# Reshaping a minibinder against a copper-binding protein

The target is a copper-binding protein from Alphaproteobacteria.

Target sequence: MRKILYLFLTLLISSAAFADKNMKIGKKGKISDVTRTIQVKMYDNYYEPNSFSFKKGETVKFEVINAGELVHEFNIANAMLHLKHQPEMSKMVEHEILLPDSIDKEKMKNMGKTDHAMGHAHSNSVLLSPNEKGTIIWKFVNAVNIEIACNVPGHYQDGMIAAVNLN

Starting binder: MIVEKIKKMSKDEIVDFVNDVVDYLDVDADTFRLSPTINGGYSLRLYNKDGIVAIVWFLKNGKWAYYRKDKNNIPFKKIIDKYSLK

A model of the two together, with the target as the first chain:
Amino acid sequence: MRKILYLFLTLLISSAAFADKNMKIGKKGKISDVTRTIQVKMYDNYYEPNSFSFKKGETVKFEVINAGELVHEFNIANAMLHLKHQPEMSKMVEHEILLPDSIDKEKMKNMGKTDHAMGHAHSNSVLLSPNEKGTIIWKFVNAVNIEIACNVPGHYQDGMIAAVNLN
Amino acid sequence: MIVEKIKKMSKDEIVDFVNDVVDYLDVDADTFRLSPTINGGYSLRLYNKDGIVAIVWFLKNGKWAYYRKDKNNIPFKKIIDKYSLK
Repeated sequence: MRKILYLFLTLLISSAAFADKNMKIGKKGKISDVTRTIQVKMYDNYYEPNSFSFKKGETVKFEVINAGELVHEFNIANAMLHLKHQPEMSKMVEHEILLPDSIDKEKMKNMGKTDHAMGHAHSNSVLLSPNEKGTIIWKFVNAVNIEIACNVPGHYQDGMIAAVNLN
Repeated sequence: MIVEKIKKMSKDEIVDFVNDVVDYLDVDADTFRLSPTINGGYSLRLYNKDGIVAIVWFLKNGKWAYYRKDKNNIPFKKIIDKYSLK
């Protein structure tokens, strides 16, 4: 009997490096630092404008309205974080929190108390039903490979992405 | 509008309608639940032995959308009045 007693080299370094990469999207900004305010309209299934150019470290206020017939998300992240977020959104669908054209806000709040993913409490995004408005103030410090996207199931794959260039 | 048609369906008509939806989605479903939604439409949940396999929403405006669990297709994609199969 050959026991391959591997050293569980629990190298946590990979987790730390991964966490550093995930935090490279900027952070919640202060209203006193805002240098410009951008109006964003969400349609089925695109943004207007569909591209942005900001200075590195700039604090931007986004005023977002859902002008479409479907629920949409305005999420400031990188591609990896978008893909990681999509299973959480699918669970919201299966729990009847997220419908195509509405959000059950009471169920979202109640289930969010025991399952953080069901609450959609993310400082980098707003999730809006048709005709709803939301605001994000975001500081693009240490931010790389940023894209704004909708992670409502199917919308990212349908190309609901806006490019973000940081100069 | 499909929502108004669903309101008037008999139990037998609902079963026939659901079988048409299952055939369209090409999913392995054994049972279903058809329920009104908070926004005035209907939600159709489709199940097999392993749990939920799909959800279909018939919207008040006559459009519909679907979600298929663990499928390669795009759930929640806006689907125009394609279900005018009837």

Every structure and every effect on binding described here is computed, not measured.

## 1. I38M, P75T and K77P

The starting binder is our first reference. Its loop residue I38 rests against target D104, while on strand 5, P75 grazes target G154 and K77 forms a salt bridge with target D158.

On this prediction, the three replacements would leave binding about the same, so the reference stays.

M38 still meets target D104, but T75 and P77 make no lasting contact. The binder shifts and gains hydrogen bonds to target S102 and S90, which may offset the lost salt bridge.

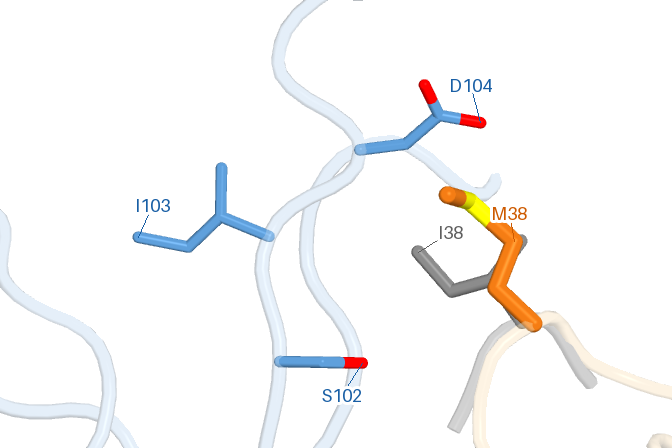
I38M beside target S102, I103 and D104, with the old side chain gray, the new one orange and target residues blue. These views use one predicted model apiece and draw its polar contacts as dashes; a bond that most other predictions lack is treated as absent in the text.

## 2. Y42F and P75F

Binder Y42, on strand 2, has no regular partner on the target, and P75 only brushes target G154.

With both replacements installed, the design is predicted to be a superior binder, and it becomes the reference.

Neither phenylalanine settles against the target, so the contacts do not explain the gain.

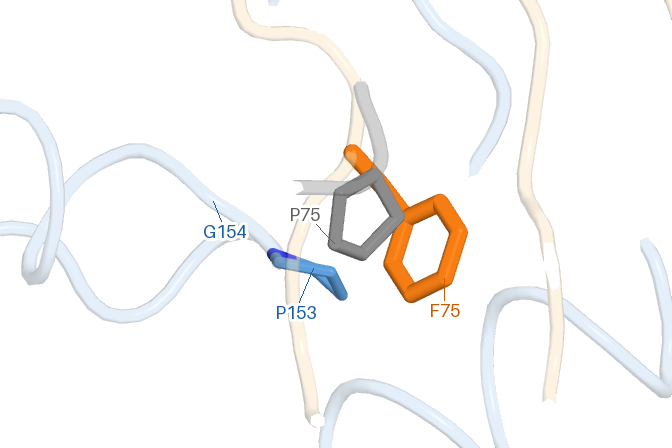
P75F with target P153 and G154.

## 3. N39H, W57L and K69R

The binder's loop residue N39 hydrogen-bonds to target D101 and touches S102. On strand 3, W57 lies against target V93, L99 and P100, while loop residue K69 pairs with target E94.

The predicted call on this trio is worse, and we keep the reference.

The binder adopts a different pose. R69 retains the salt bridge, H39 meets target D101 and P130, and L57 meets target P100 and D101. Leucine may be too small to span the nonpolar patch under tryptophan's rings, though its effect is not isolated.

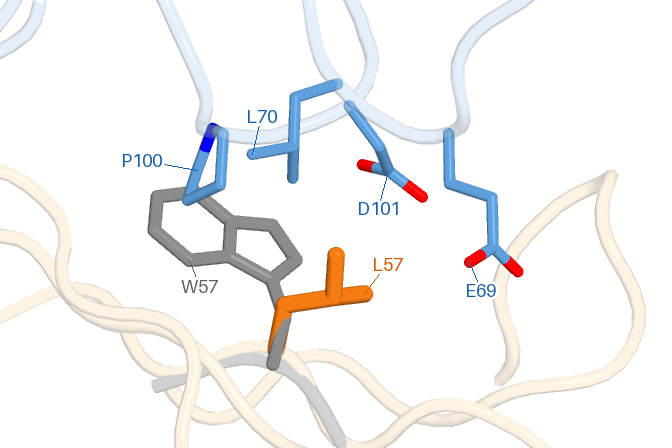
W57L near target E69, L70, P100 and D101, with the old binder laid onto the new pose.

## 4. S43K and N73Q

Binder S43, on strand 2, hydrogen-bonds to target E96. Loop residue N73 hydrogen-bonds to target S90 and, backbone to backbone, to G154.

The computed verdict on this variant is strongly destabilizing for binding, so it is set aside.

K43 forms a salt bridge with target E96, but Q73 loses both bonds and only skims target P153. The binder shifts, and its R45 releases the backbone of target E94. The new charge pair apparently cannot repay these losses.

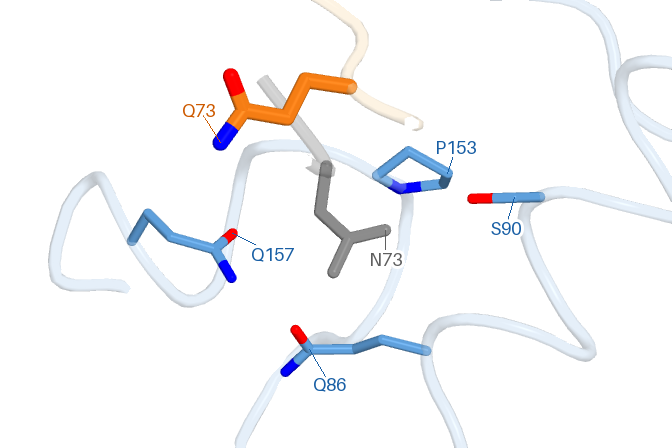
N73Q with target Q86, S90, P153 and Q157.

## 5. N39G and I55V

Both replacements shorten a binder side chain. N39 contacts target D101 and S102, and I55, on strand 3, leans on target V93.

On this prediction, the pair would make binding much weaker, and neither is carried forward.

The binder cannot be placed reliably on the target, so there are no new contacts to interpret and no way to divide the blame.

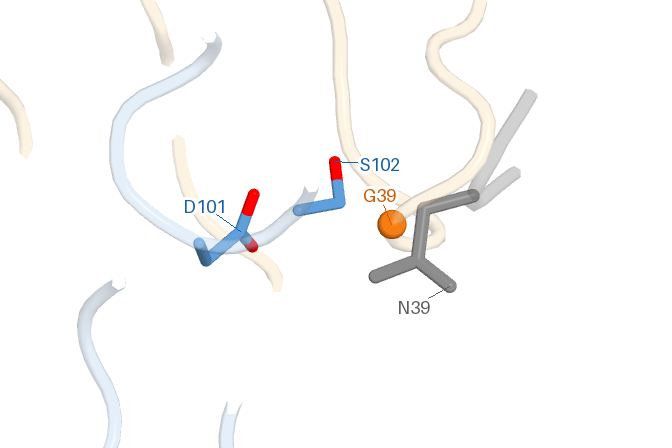
N39G with target D101 and S102.

## 6. N39D and N61Y

Binder N39 hydrogen-bonds to target D101, while N61, in another loop, just reaches target E69.

With these replacements installed, the design is expected to be a far inferior binder. The reference stands.

D39 puts a negative charge close to that of target D101, and Y61 finds no steady partner. Contacts with target D158 and L70 also disappear. Repulsion between the carboxylates is a plausible contributor: a replacement can preserve shape and still change the chemistry.

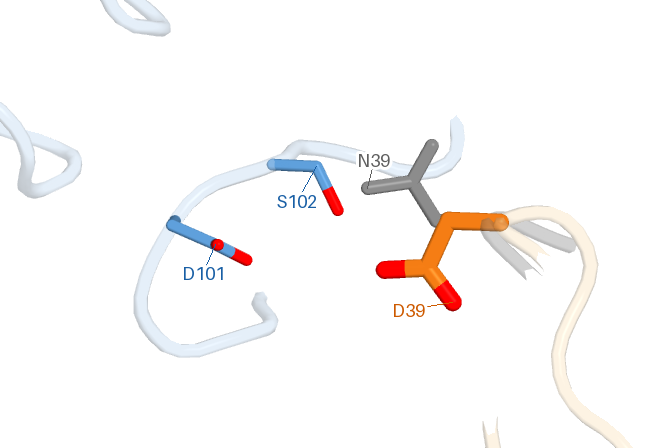
N39D near target D101 and S102, with the old binder superimposed on the new pose.

## 7. S43A and I55L

Binder S43 offers its hydroxyl to target E96, and I55 touches target V93.

For S43A with I55L, the computed call is worse, so both are dropped.

L55 still reaches target V93, but alanine has no hydroxyl to bond with target E96. Elsewhere, binder F76 trades target V93 and L99 for L70. The missing hydrogen bond may matter, as may leucine's different branching.

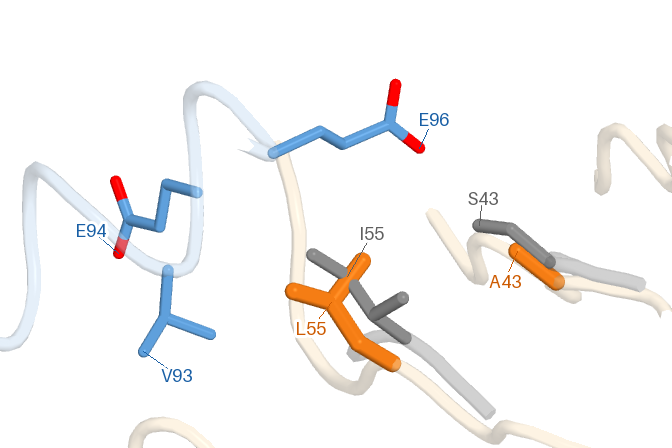
I55L and S43A with target V93, E94 and E96.

## 8. S35K and I52L

Binder S35, on strand 1, makes no lasting contact, and loop residue I52 lightly touches target E94.

The predicted verdict on this change is stabilizing for binding, and the design becomes the reference.

K35 remains unengaged, while L52 settles against target E94. Binder I55 and K69 also close in on that glutamate, although I55 and F76 leave target V93. Snugger packing around the glutamate may explain the gain, but lysine's distant attraction to this acidic surface could also help.

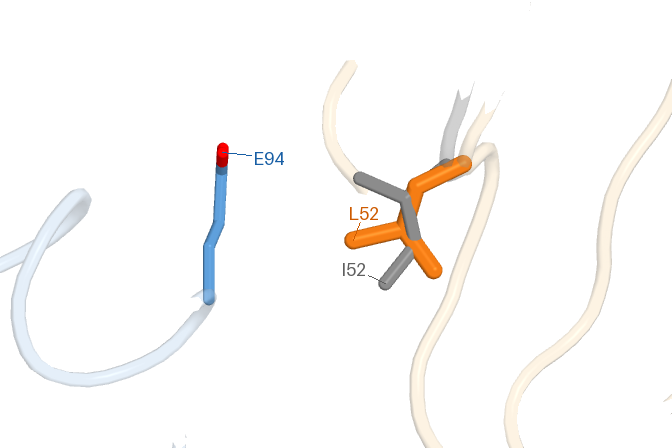
I52L with target E94.

## 9. N72E and N73T

In the current reference, loop residue N72 has no consistent partner, and N73 only grazes target P153 and G154.

On this prediction, the two replacements would make binding essentially no different. We keep the reference.

E72 touches and hydrogen-bonds to target S90, T73 rests on target G154, and binder T37 gains contact with target L99. Added contacts do not necessarily bring a net benefit, perhaps because polar groups must shed water to make them.

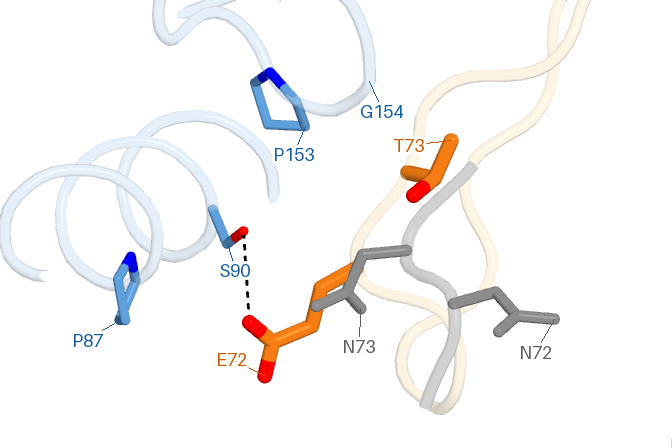
N72E and N73T near target P87, S90, P153 and G154, with the old binder laid onto the new pose.

## 10. N72E, N73T and F76V

The same loop pair returns with a replacement on strand 5, where the reference's F76 no longer holds steadily to the target.

With all three installed, the design is modelled as a superior binder and takes over as the reference.

E72 lies against target S90, T73 against target G154, and V76 against target L70. Only F76V separates this design from the previous one, so it earns the credit in this setting. Compact, nonpolar valine probably fits beside the leucine more easily than a ring does.

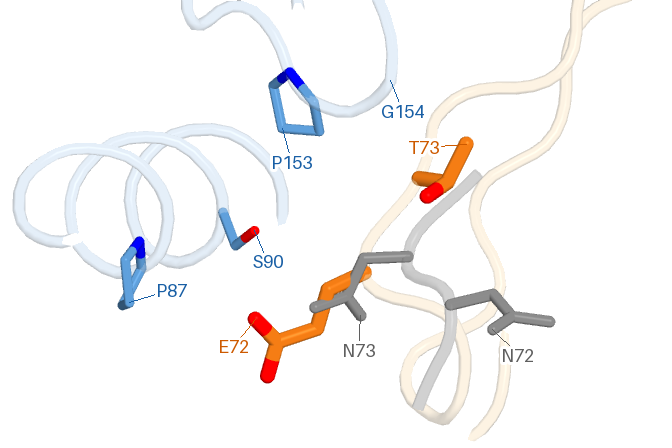
N72E and N73T near target P87, S90, P153 and G154, with the old binder overlaid on the new pose.

## 11. L59R, K63D and E72D

Binder L59, on strand 3, touches target D101. K63, on strand 4, forms a salt bridge with target E69, and E72 meets target S90.

The predicted call here is worse, leaving the reference unchanged.

R59 gains a salt bridge with target D101 and D72 hydrogen-bonds to target S90, but D63 loses its partner. Binder Y67 also loses its hydrogen bond to target E94. Reversing a charge near target E69 may be part of the cost.

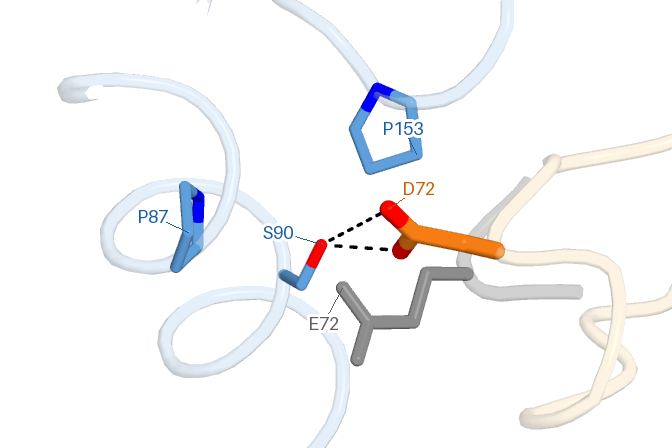
E72D with target P87, S90 and P153.

## 12. N39Y and S43R

These small polar binder residues both make hydrogen bonds, N39 to target D101 and S43 to target E96.

The computed verdict on enlarging them is strongly destabilizing for binding, and neither replacement is kept.

Y39 touches target S102 but loses the bond to D101, while R43 forms a salt bridge with target E96. As in design 4, a long cation at binder position 43 accompanies a large loss, suggesting that size matters more there than charge pairing.

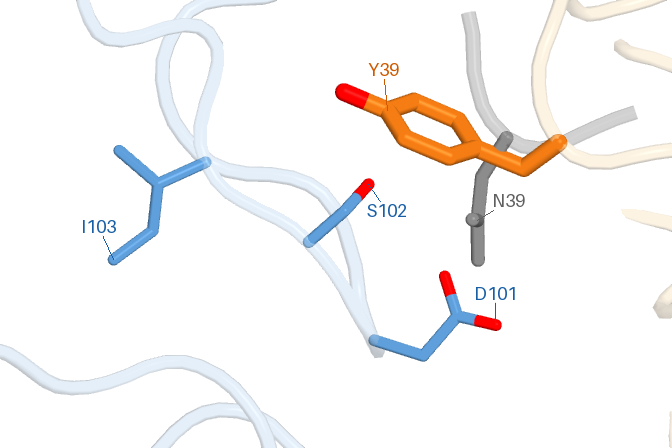
N39Y with target D101, S102 and I103.

## 13. F75T

Binder F75, introduced on strand 5 in design 2, has no stable contact with the target.

On this prediction, F75T would make binding stronger, and it enters the reference.

T75 does not engage the target either. The gain belongs to this single replacement, yet the contacts cannot explain it. Threonine suits strands and tolerates water, so it may help position its neighbors.

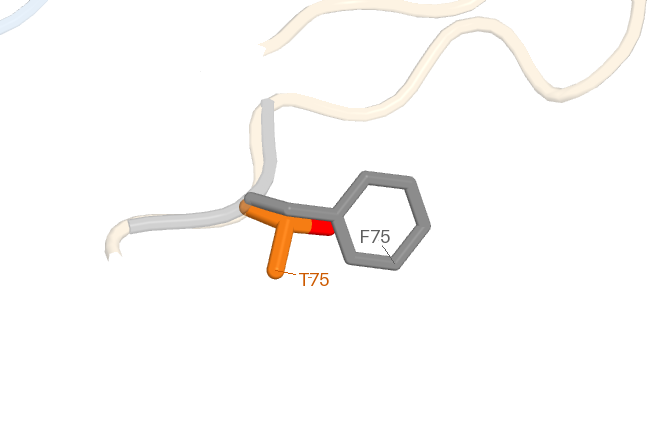
F75T, with no target residue near enough to draw.

## 14. I55F, L59M and A65V

Binder I55 now sits against target V93, and L59 only brushes target D101. On strand 4, A65 meets target P100.

With these replacements installed, the design is predicted to be a much poorer binder, so the reference holds.

F55 reaches target V93 and E96, M59 finds target L70, and V65 stays on target P100. However, binder T37, I38 and N39 each lose a contact. Extra bulk on the sheet may prop that stretch away from the target.

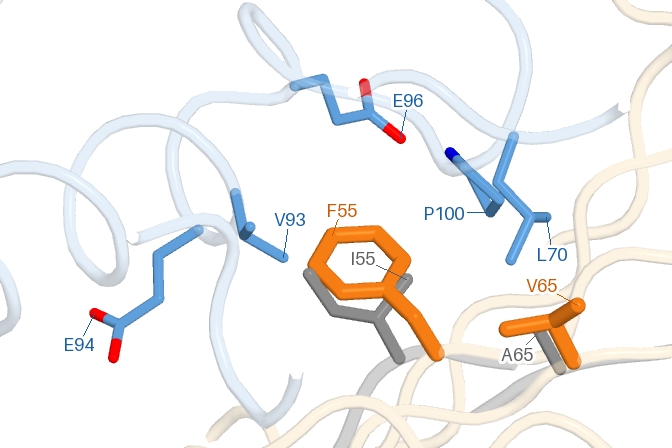
I55F and A65V with target L70, V93, E94, E96 and P100.

## 15. W57I and E72V

Binder W57 covers target V93, L99 and P100, and E72 hydrogen-bonds to target S90.

For this pair, the modelled call is far worse, and both are discarded.

The binder docks differently, with I57 against target L70 and D101, and V72 against target V93 and E94. As in design 3, shrinking the tryptophan accompanies a new pose, suggesting that its broad rings help seat the binder.

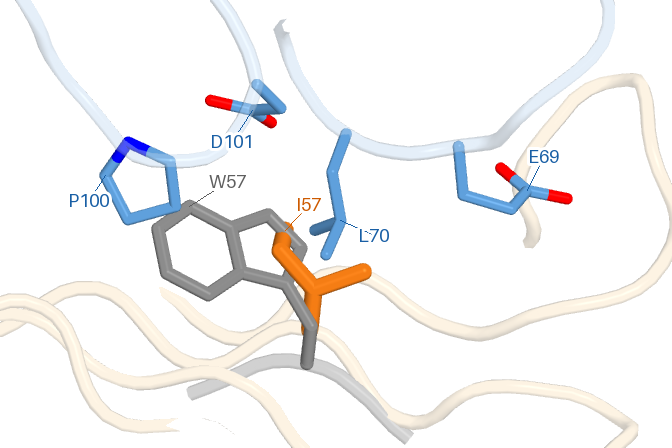
W57I near target E69, L70, P100 and D101, with the old binder laid onto the new pose.

## 16. R45Q, K69I and I74G

Binder R45, on strand 2, forms a salt bridge with target E96 and bonds to the backbone of E94. Binder K69 pairs with target E94. Loop residue I74 touches target P100 and shares a backbone hydrogen bond with P153.

The predicted verdict on this variant is strongly destabilizing for binding. The reference remains.

Q45 hydrogen-bonds to target E96 and I69 touches target E94, but both salt bridges are gone. G74 merely skims target P153 and G154, and the binder shifts. Lost charge pairing and a looser loop could both contribute.

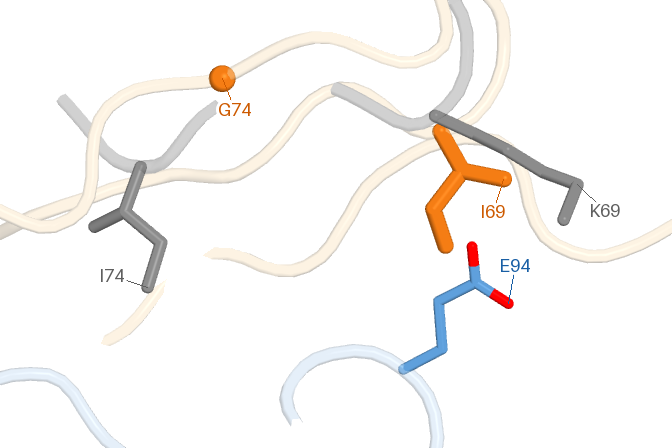
I74G and K69I with target E94, the old binder superimposed on the new pose.

## 17. F17L, N39G and T73H

Binder F17, on helix 2, makes no sustained target contact. N39 bonds to target D101 and touches S102, while T73 rests on target G154.

On this prediction, the three replacements would make binding stronger, and all join the reference.

H73 keeps target G154 and adds a hydrogen bond to D158, a plausible but unisolated source of the gain. L17 remains unengaged, and G39 only grazes its former partners. N39G also appeared in design 5, so its accompanying changes seem to matter.

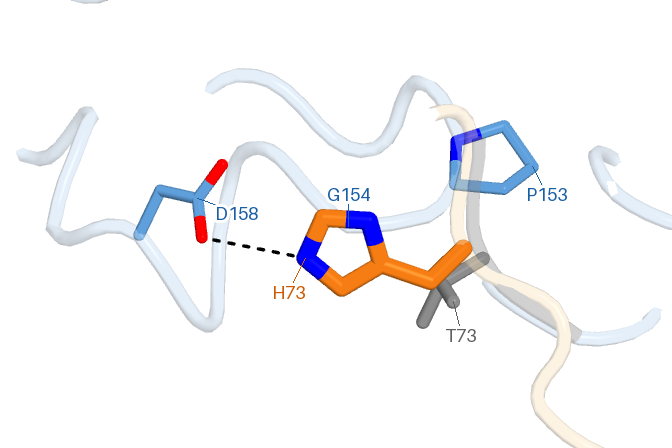
T73H with target P153, G154 and D158.

## The resulting binder

Design 17 is the best overall, with a confidently modelled interface and far better predicted binding than the start. It carries F17L, S35K, N39G, Y42F, I52L, N72E, N73H, P75T and F76V.

Final sequence: MIVEKIKKMSKDEIVDLVNDVVDYLDVDADTFRLKPTIGGGFSLRLYNKDGLVAIVWFLKNGKWAYYRKDKEHITVKKIIDKYSLK

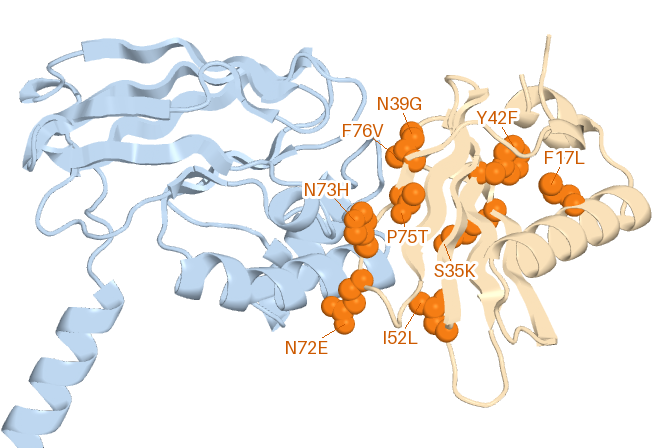
The final complex, with the target pale blue, the binder pale orange and side chains that differ from the start as orange spheres.

## What this target wants from a binder

The predictions favor a broad aromatic residue, binder W57, over target V93, L99 and P100, surrounded by modest nonpolar side chains at binder positions 55, 59, 65 and 74. Binder T37 and I38 extend the interface along target L99 and D104, and compact V76 suits target L70.

Around target E94 and E96, they favor positive R45 and K69, hydroxyl-bearing S43 and Y67, and nonpolar L52 on the binder. Its polar E72 and H73 reach target S90 and D158, respectively, and threonine is preferred to phenylalanine at position 75.

Most replacements come in groups, so the cautions are inferences. On the binder, the predictions discourage shrinking W57, crowding positions 55 and 65, replacing S43, stripping the side chain from I74, placing an acid at 39, and removing the positive charges that meet the target's glutamates.